# Side-chain swaps in a nanobody against a bacterial globin

A glutamate sits amid a largely helical face of a globin from Gammaproteobacteria, flanked by glycine, glutamine and leucine side by side with other charged residues. This face is the site for our binder, a nanobody. Every structure here is computed, and every change in binding is a prediction rather than a measurement.

Target sequence: MNTPPDLDTPQNIDSFVASFYEKLLKDEVMAPVFLQDANIDVSAHLPTISLYWQKMLWGDRQYDTNMMKKHRVINVRSRFKTIHYQRWIGYFEQTAGESFAGEYTEKALRIANSVIHNMQSRMMDAGVANVS

Starting nanobody: QVQLVESGGGLVQAGGSLRLSCAASGSISSRNYTGWYRQAPGKQRELVATINSGGFPYYADSVKGRFTISRDNAKNTVYLQMNSLKPEDTAVYYCRHRQYSDDTTESYWGQGTQVTVSS

Co-folded model of the target and the binder:
Amino acid sequence: MNTPPDLDTPQNIDSFVASFYEKLLKDEVMAPVFLQDANIDVSAHLPTISLYWQKMLWGDRQYDTNMMKKHRVINVRSRFKTIHYQRWIGYFEQTAGESFAGEYTEKALRIANSVIHNMQSRMMDAGVANVS
Amino acid sequence: QVQLVESGGGLVQAGGSLRLSCAASGSISSRNYTGWYRQAPGKQRELVATINSGGFPYYADSVKGRFTISRDNAKNTVYLQMNSLKPEDTAVYYCRHRQYSDDTTESYWGQGTQVTVSS
């Protein structure tokens, strides 16, 4: 009996990211947000997304603010509404729960939940576009 | 601290139905993710269904169309309606409740409830 893999290798992170985005792109509510922007090819971004998670999970917090801003695809697309944030985190949780376990998987879930919670809070507070 | 009380398991004939409940009490975060895992003898524990605080459900392929997960946020209770049960669904079913704060993730398991489906 094998223990489910953790997000402690680049290959496992690649596998997680691929599975997660496959779910997003098959969802009839989520897919239009990604496919209606002609300047964004999601599959071309998967290696960058995987690198982001490597740095967030294994780094000592040296993945600096500038790199995060360059890779904050969600923040620059203001088309997400509450339903999109809820489905996004749902698929993230599903991908983790299906095939992964361990301390880095738990850390990834905490980070993703925190990011989504903060984005929803900023959206609800304002009607004001996120200009940061 | 969070306590989970599972109920609704039992013995049922193939084709029958059962409804599992998982009631959470204590210091419940509004940011949570609750679901059901099952473990048959000699098998690994597997994810069956989940539902997050926003009500978004997930189902394993083996139960899609037969099982429905739902939640009542006022009661902090998650339900798994299991229809068209098969002998292959026989397992101990565990509720797992996960909740988040800014700094931590807490995870809790229920005691498990036996579901036995006879042919």
């Amino acid at each position: 009996m094998n223990t489910p893999p953790d997000l402690d290798t680049p290959q496992n992170i690649d596998s997680f990211v691929a599975s997660f985005y496959e779910k997003l792109l098959k969802d009839e509510v989520m897919a239009p947000v990604f496919l209606q922007d002609a300047n964004i090819d999601v599959s071309a971004h998967l290696p960058t997304i995987s690198l982001y998670w490597q740095k967030m999970l294994w780094g000592d917090r040296q993945y600096d603010t500038n790199m995060m801003k360059k890779h904050r695809v969600i923040n620059v697309r203001s088309r997400f509404k509450t339903i999109h944030y809820q489905r996004w985190i749902g698929y993230f949780e599903q991908t983790a729960g299906e095939s992964f376990a361990g301390e880095y998987t738990e850390k990834a879930l905490r980070i993703a939940n925190s990011v989504i919670h903060n984005m929803q809070s900023r959206m609800m507070d304002a009607g004001v576009a996120n200009v940061s | 601290q969070v306590q989970l009380v599972e109920s609704g398991g039992g013995l049922v004939q193939a084709g029958g139905s059962l409804r599992l409940s998982c009631a959470a009490s204590g210091s419940i975060s509004s940011r949570n993710y609750t679901g059901w895992y099952r473990q048959a003898p000699g098998k690994q524990r597997e994810l069956v269904a989940t539902i997050n605080s926003g009500g978004f459900p997930y189902y394993a392929d083996s139960v899609k169309g037969r099982f429905t997960i739902s939640r009542d946020n006022a009661k902090n209770t998650v339900y798994l309606q299991m229809n068209s049960l098969k002998p292959e669904d026989t397992a101990v079913y565990y509720c797992r409740h996960r909740q988040y704060s800014d700094d931590t993730t807490e995870s809790y398991w229920g005691q498990g409830t036996q579901v036995t489906v006879s042919s």

Numbering runs sequentially along each chain and follows no antibody scheme. That glutamate is the target's Glu93, and in the starting model the binder's Tyr33 and Tyr100 both contact it. Each mutant carries one swap and is compared with the reference, meaning the best design so far.

## 1. Position 33 in CDR1

Tyrosine 33 to methionine: predicted binding holds steady versus the reference. The tyrosine lies against the target's Glu93 and hydrogen-bonds to its backbone. Methionine keeps the packing but has no hydroxyl for the bond, and the binder's Arg31 also loses its hydrogen bond to the target's Asn113. Neither bond appears essential. The starting design remains the reference.

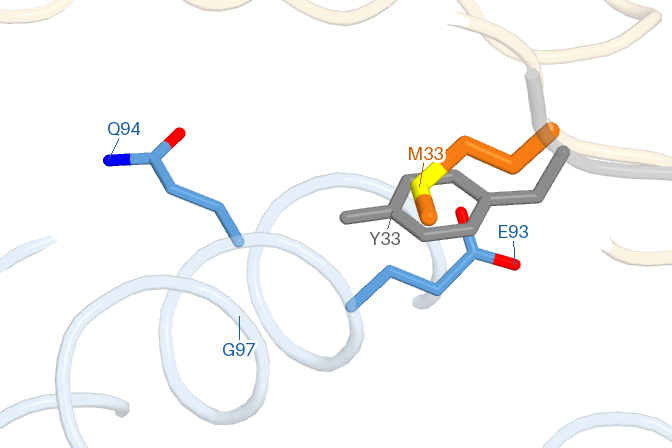
Tyrosine 33 to methionine beside Glu93, Gln94 and Gly97, with the old side chain gray, the new one orange and target residues blue. Dashes in these pictures mark polar contacts in a single prediction; a bond that most other predictions lack is treated as absent in the text.

## 2. Position 100 in CDR3

Bearing the tyrosine 100 to proline swap, the binder is predicted to bind far less strongly. Tyr100 hydrogen-bonds to the target's Glu93 and rests on Leu109 and Asn113. The mutant yields no reliable bound arrangement, so its contacts cannot be read. Proline removes both the aromatic face and the hydroxyl, and it restricts the loop backbone, any of which could matter. Tyrosine stays.

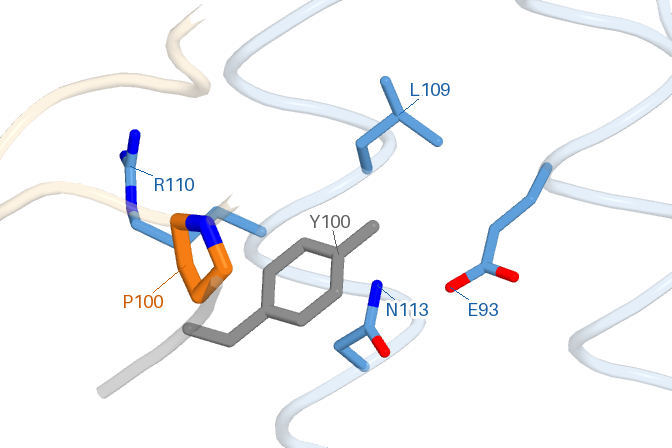
Tyrosine 100 to proline, with the target's Glu93, Leu109, Arg110 and Asn113.

## 3. Position 103 in CDR3

Aspartate 103 to serine leaves the binder's predicted hold on the target as it was. Both side chains only graze the target's Arg110, so the negative charge probably contributes little. Elsewhere, the salt bridge from the binder's Arg96 to the target's Glu106 disappears without evident cost. The swap is not kept.

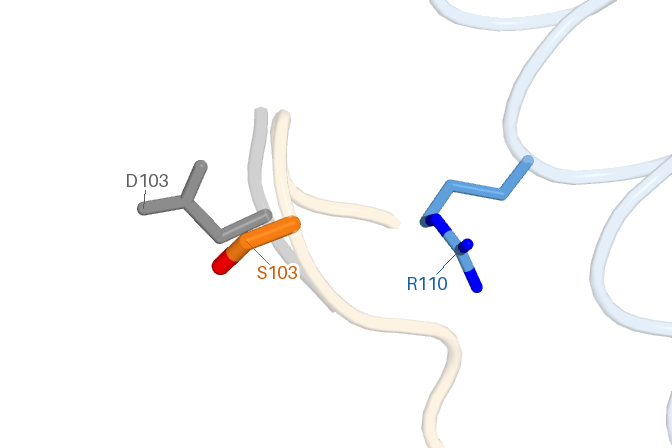
Aspartate 103 to serine near the target's Arg110.

## 4. Position 105 in CDR3

Threonine 105 to valine in the binder: predicted to be a better binder than the reference. Threonine hardly reaches the target's Glu106 and Arg110, whereas valine packs against both. The two side chains have similar shapes, but valine carries a methyl in place of the hydroxyl. Charged residues have nonpolar stems, and the methyl plausibly suits these better. This mutant becomes the reference.

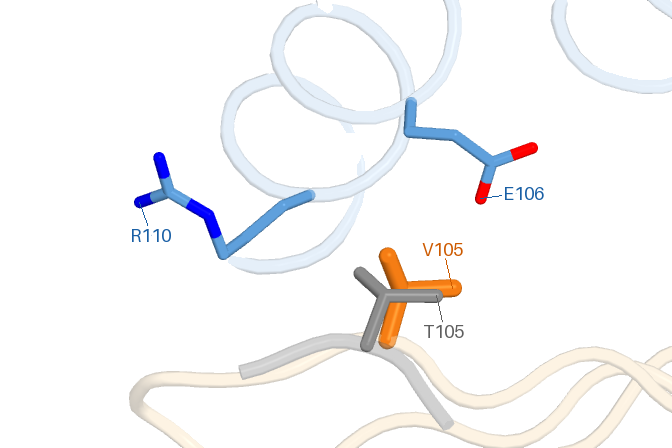
Threonine 105 to valine beside the target's Glu106 and Arg110.

## 5. Position 31 in CDR1

Arginine 31 to threonine: predicted binding deteriorates sharply versus the reference. The arginine hydrogen-bonds to the target's Asn113 and lies along His117. With threonine, the model cannot place the binder with any confidence. Mutant 1 loses the same hydrogen bond harmlessly, so arginine's length, its charge or its contact with His117 may matter more than that bond. Arginine stays.

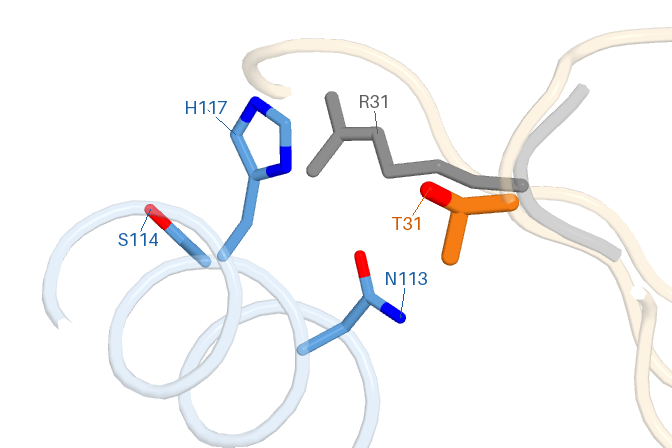
Arginine 31 to threonine, with the mutant laid onto the earlier design's pose near the target's Asn113, Ser114 and His117.

## 6. Position 100 in CDR3

Bearing the tyrosine 100 to leucine swap, the binder is expected to bind much less strongly. In the current reference, the tyrosine contacts the target's Glu93, Leu109, Arg110 and Asn113, and keeps its hydrogen bond to Glu93. The leucine mutant has no trustworthy pose. Leucine is hydrophobic and lacks proline's backbone constraint, which suggests that the position needs the ring, the hydroxyl or both. The reference is unchanged.

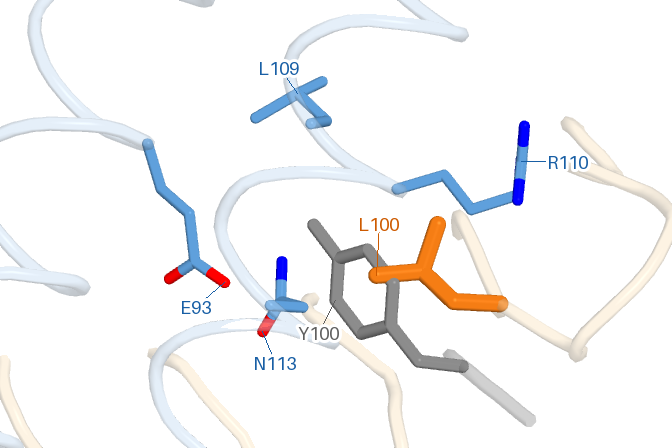
Tyrosine 100 to leucine among the target's Glu93, Leu109, Arg110 and Asn113.

## 7. Position 98 in CDR3

Arginine 98 to lysine leaves the modelled grip on the target about where it was. Arginine forms salt bridges with the target's Glu93 and Glu106 and leans on Leu109. Lysine retains the Glu106 bridge and the Leu109 contact. Meanwhile, the binder's Val105 trades packing on Glu106 for Leu109, and its framework Tyr37 comes off the target's Gly97. A positive charge on a long stem seems sufficient here, but with no gain, arginine stays.

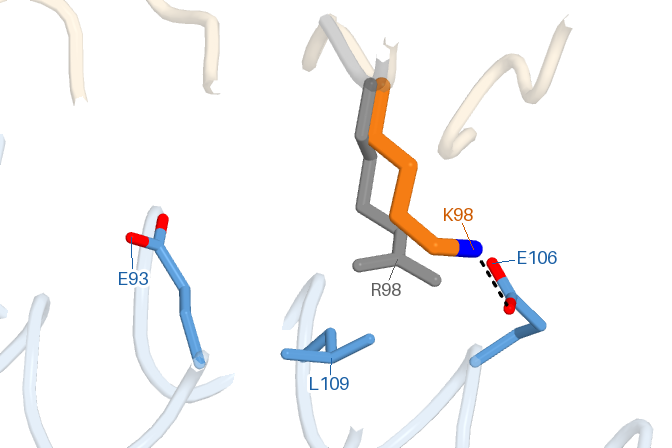
Arginine 98 to lysine, with the target's Glu93, Glu106 and Leu109.

## 8. Position 33 in CDR1

Tyrosine 33 to lysine in the binder: by prediction, a far poorer binder than the reference. Here the tyrosine simply packs against the target's Glu93. Lysine might seem a natural partner for a glutamate, yet no convincing complex emerges. Methionine is similarly long and is tolerated, so the charge is the more likely problem. The swap is dropped.

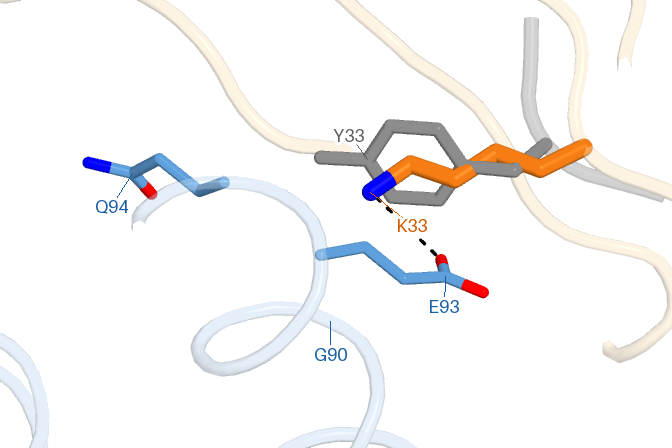
Tyrosine 33 to lysine near the target's Gly90, Glu93 and Gln94.

## 9. Position 100 in CDR3

Tyrosine 100 to aspartate: computed binding falls steeply versus the reference. The tyrosine's hydrogen bond to the target's Glu93 and its broad packing give way to an uncertain pose. Aspartate is probably too short to cover Leu109 and Asn113, and it brings a negative charge toward Glu93. Like proline and leucine, it lacks both ring and hydroxyl, so these mutants cannot tell us which matters more. Tyrosine stays.

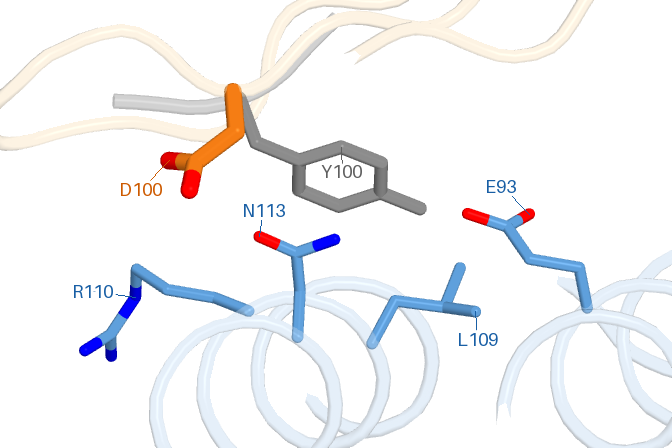
Tyrosine 100 to aspartate, with the mutant laid onto the earlier design's pose beside the target's Glu93, Leu109, Arg110 and Asn113.

## 10. Position 33 in CDR1

Bearing the tyrosine 33 to serine swap, the binder is predicted to bind more strongly. Where tyrosine packs on the target's Glu93, serine only brushes it. The binder's Tyr58 gains packing on the target's Glu98, while Tyr37 loses its packing and backbone hydrogen bond at Gly97. These contacts do not explain the gain, though a small neutral residue may let the surfaces settle differently. This mutant, which retains Val105, becomes the reference.

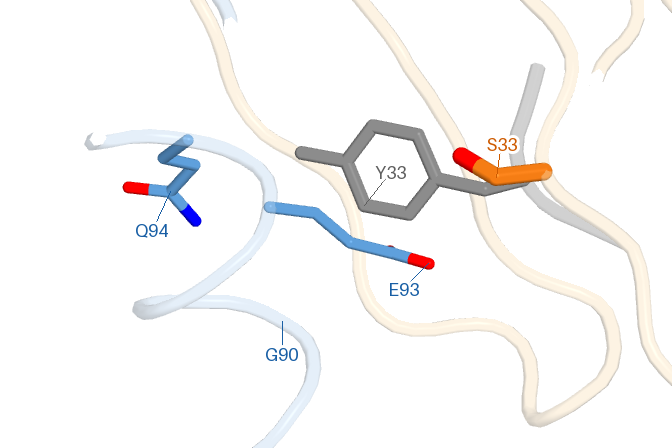
Tyrosine 33 to serine near the target's Gly90, Glu93 and Gln94.

## 11. Position 58 in CDR2

Tyrosine 58 to threonine makes the predicted hold on the target tighter. The tyrosine covers the target's Gln94 and Glu98 and hydrogen-bonds to Glu98. Threonine gives up Glu98 and sits against Tyr91 and Gln94. Its neighbours in the binder gain contacts too: Leu47 packs on Gln94, Phe56 reaches Gln86, and the backbone of Tyr59 hydrogen-bonds to Gln94. Removing the ring appears to let this strand approach the helix more closely. Thr58 joins Ser33 and Val105 in the new reference.

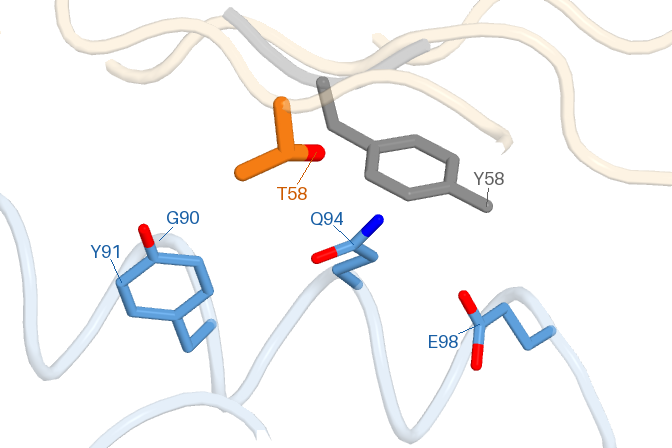
Tyrosine 58 to threonine, with the target's Gly90, Tyr91, Gln94 and Glu98.

## 12. Position 104 in CDR3

Threonine 104 to tyrosine in the binder: predicted to be on par with the reference. Either residue makes only glancing contact with the target's Arg110. An aromatic ring can stack on arginine, but this one adds no real packing, perhaps because the position lies at the rim of the interface. Threonine stays.

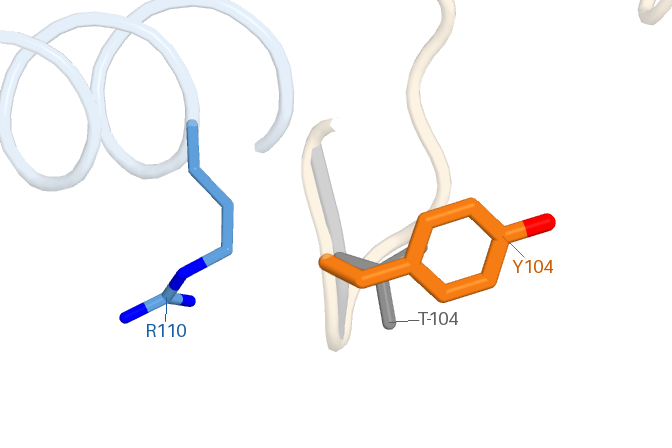
Threonine 104 to tyrosine near the target's Arg110.

## 13. Position 58 in CDR2

Threonine 58 to phenylalanine: predicted binding deteriorates versus the reference. Threonine touches the target's Tyr91 and Gln94, while phenylalanine keeps only Gln94. The binder also loses Phe56's contact with Gln86 and the Tyr59 backbone bond to Gln94, both of which arrived with threonine. This supports the inference that a ring here, with or without a hydroxyl, holds the strand away. Thr58 stays.

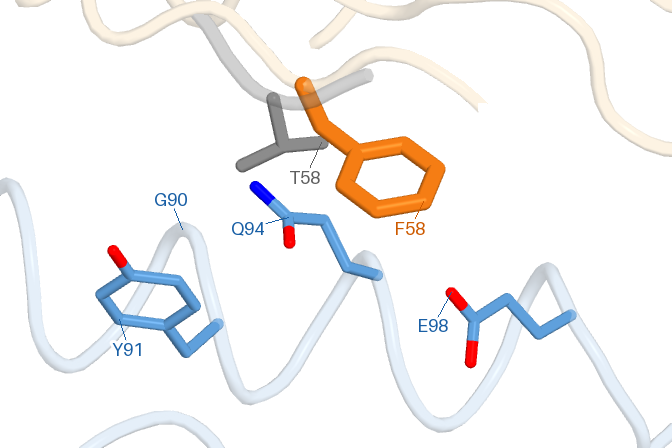
Threonine 58 to phenylalanine, with the target's Gly90, Tyr91, Gln94 and Glu98.

## 14. Position 33 in CDR1

Bearing the serine 33 to lysine swap, the binder is computed to bind far less strongly. In the current reference, serine hydrogen-bonds to the target's Glu93. Lysine packs against that glutamate and forms a salt bridge, but the binder's Arg31 loses its bond to Asn113 and Tyr100 comes off Arg110. Lysine now fares badly in both backgrounds. Perhaps its charge is costly to bury, or it disturbs the other residues around Glu93. A new salt bridge evidently does not guarantee a predicted gain, and serine stays.

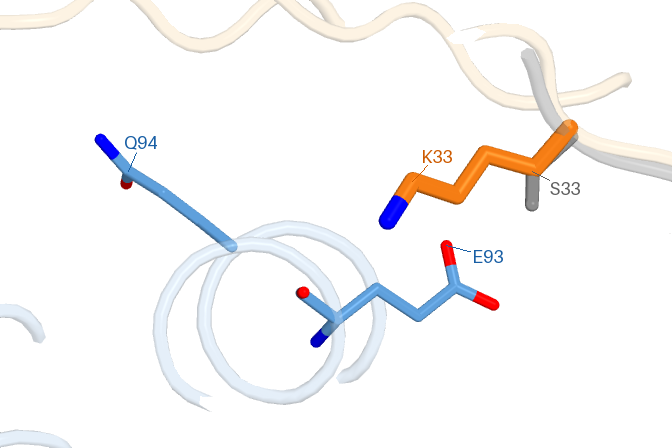
Serine 33 to lysine beside the target's Glu93 and Gln94.

## 15. Position 102 in CDR3

Aspartate 102 to asparagine leaves the expected hold on the target unchanged. Both residues skim the target's Arg110, Ser114 and His117. The swap removes a charge while preserving shape, so that charge seems to do little at this distance. The swap is not kept.

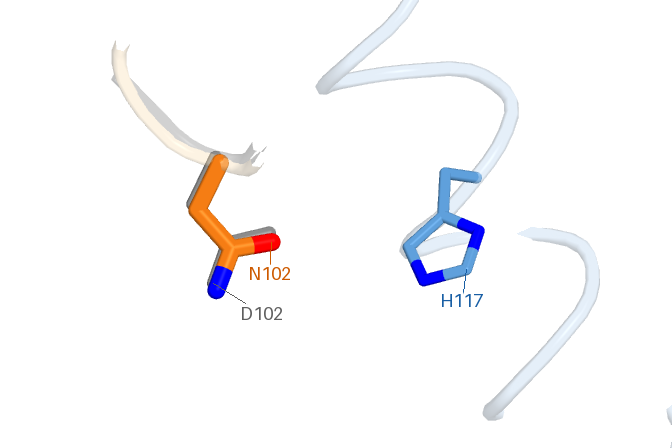
Aspartate 102 to asparagine near the target's His117.

## The best design

The best design is mutant 11, which combines threonine 105 to valine, tyrosine 33 to serine and tyrosine 58 to threonine. It is predicted to bind far better than the starting nanobody, and its interface is modelled with confidence.

Final nanobody: QVQLVESGGGLVQAGGSLRLSCAASGSISSRNSTGWYRQAPGKQRELVATINSGGFPTYADSVKGRFTISRDNAKNTVYLQMNSLKPEDTAVYYCRHRQYSDDTVESYWGQGTQVTVSS

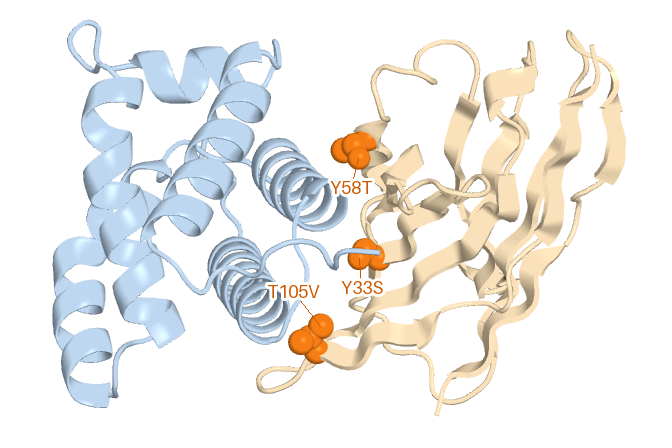
The whole final complex, with the target pale blue, the binder pale orange and the side chains that differ from the start as orange spheres.

## What this target wants

The predictions favor keeping the binder's Tyr100, which bonds to the target's Glu93 and covers Leu109, Arg110 and Asn113, and its Arg31, which reaches Asn113 and His117. Position 98 can offer either arginine or lysine to the target's Glu106. The binder's Gln44, Leu47, Asn52, Phe56 and Arg96 also contact the target, but no swap tests them.

Elsewhere the predictions favor compact side chains: serine at binder position 33 beside Glu93, threonine at 58 against Tyr91 and Gln94, and nonpolar valine at 105 against Glu106 and Arg110. The swaps tried at 102 to 104 make little difference. The choices to avoid, by these predictions, are lysine at 33, an aromatic ring at 58, threonine at 31, and proline, leucine or aspartate at 100.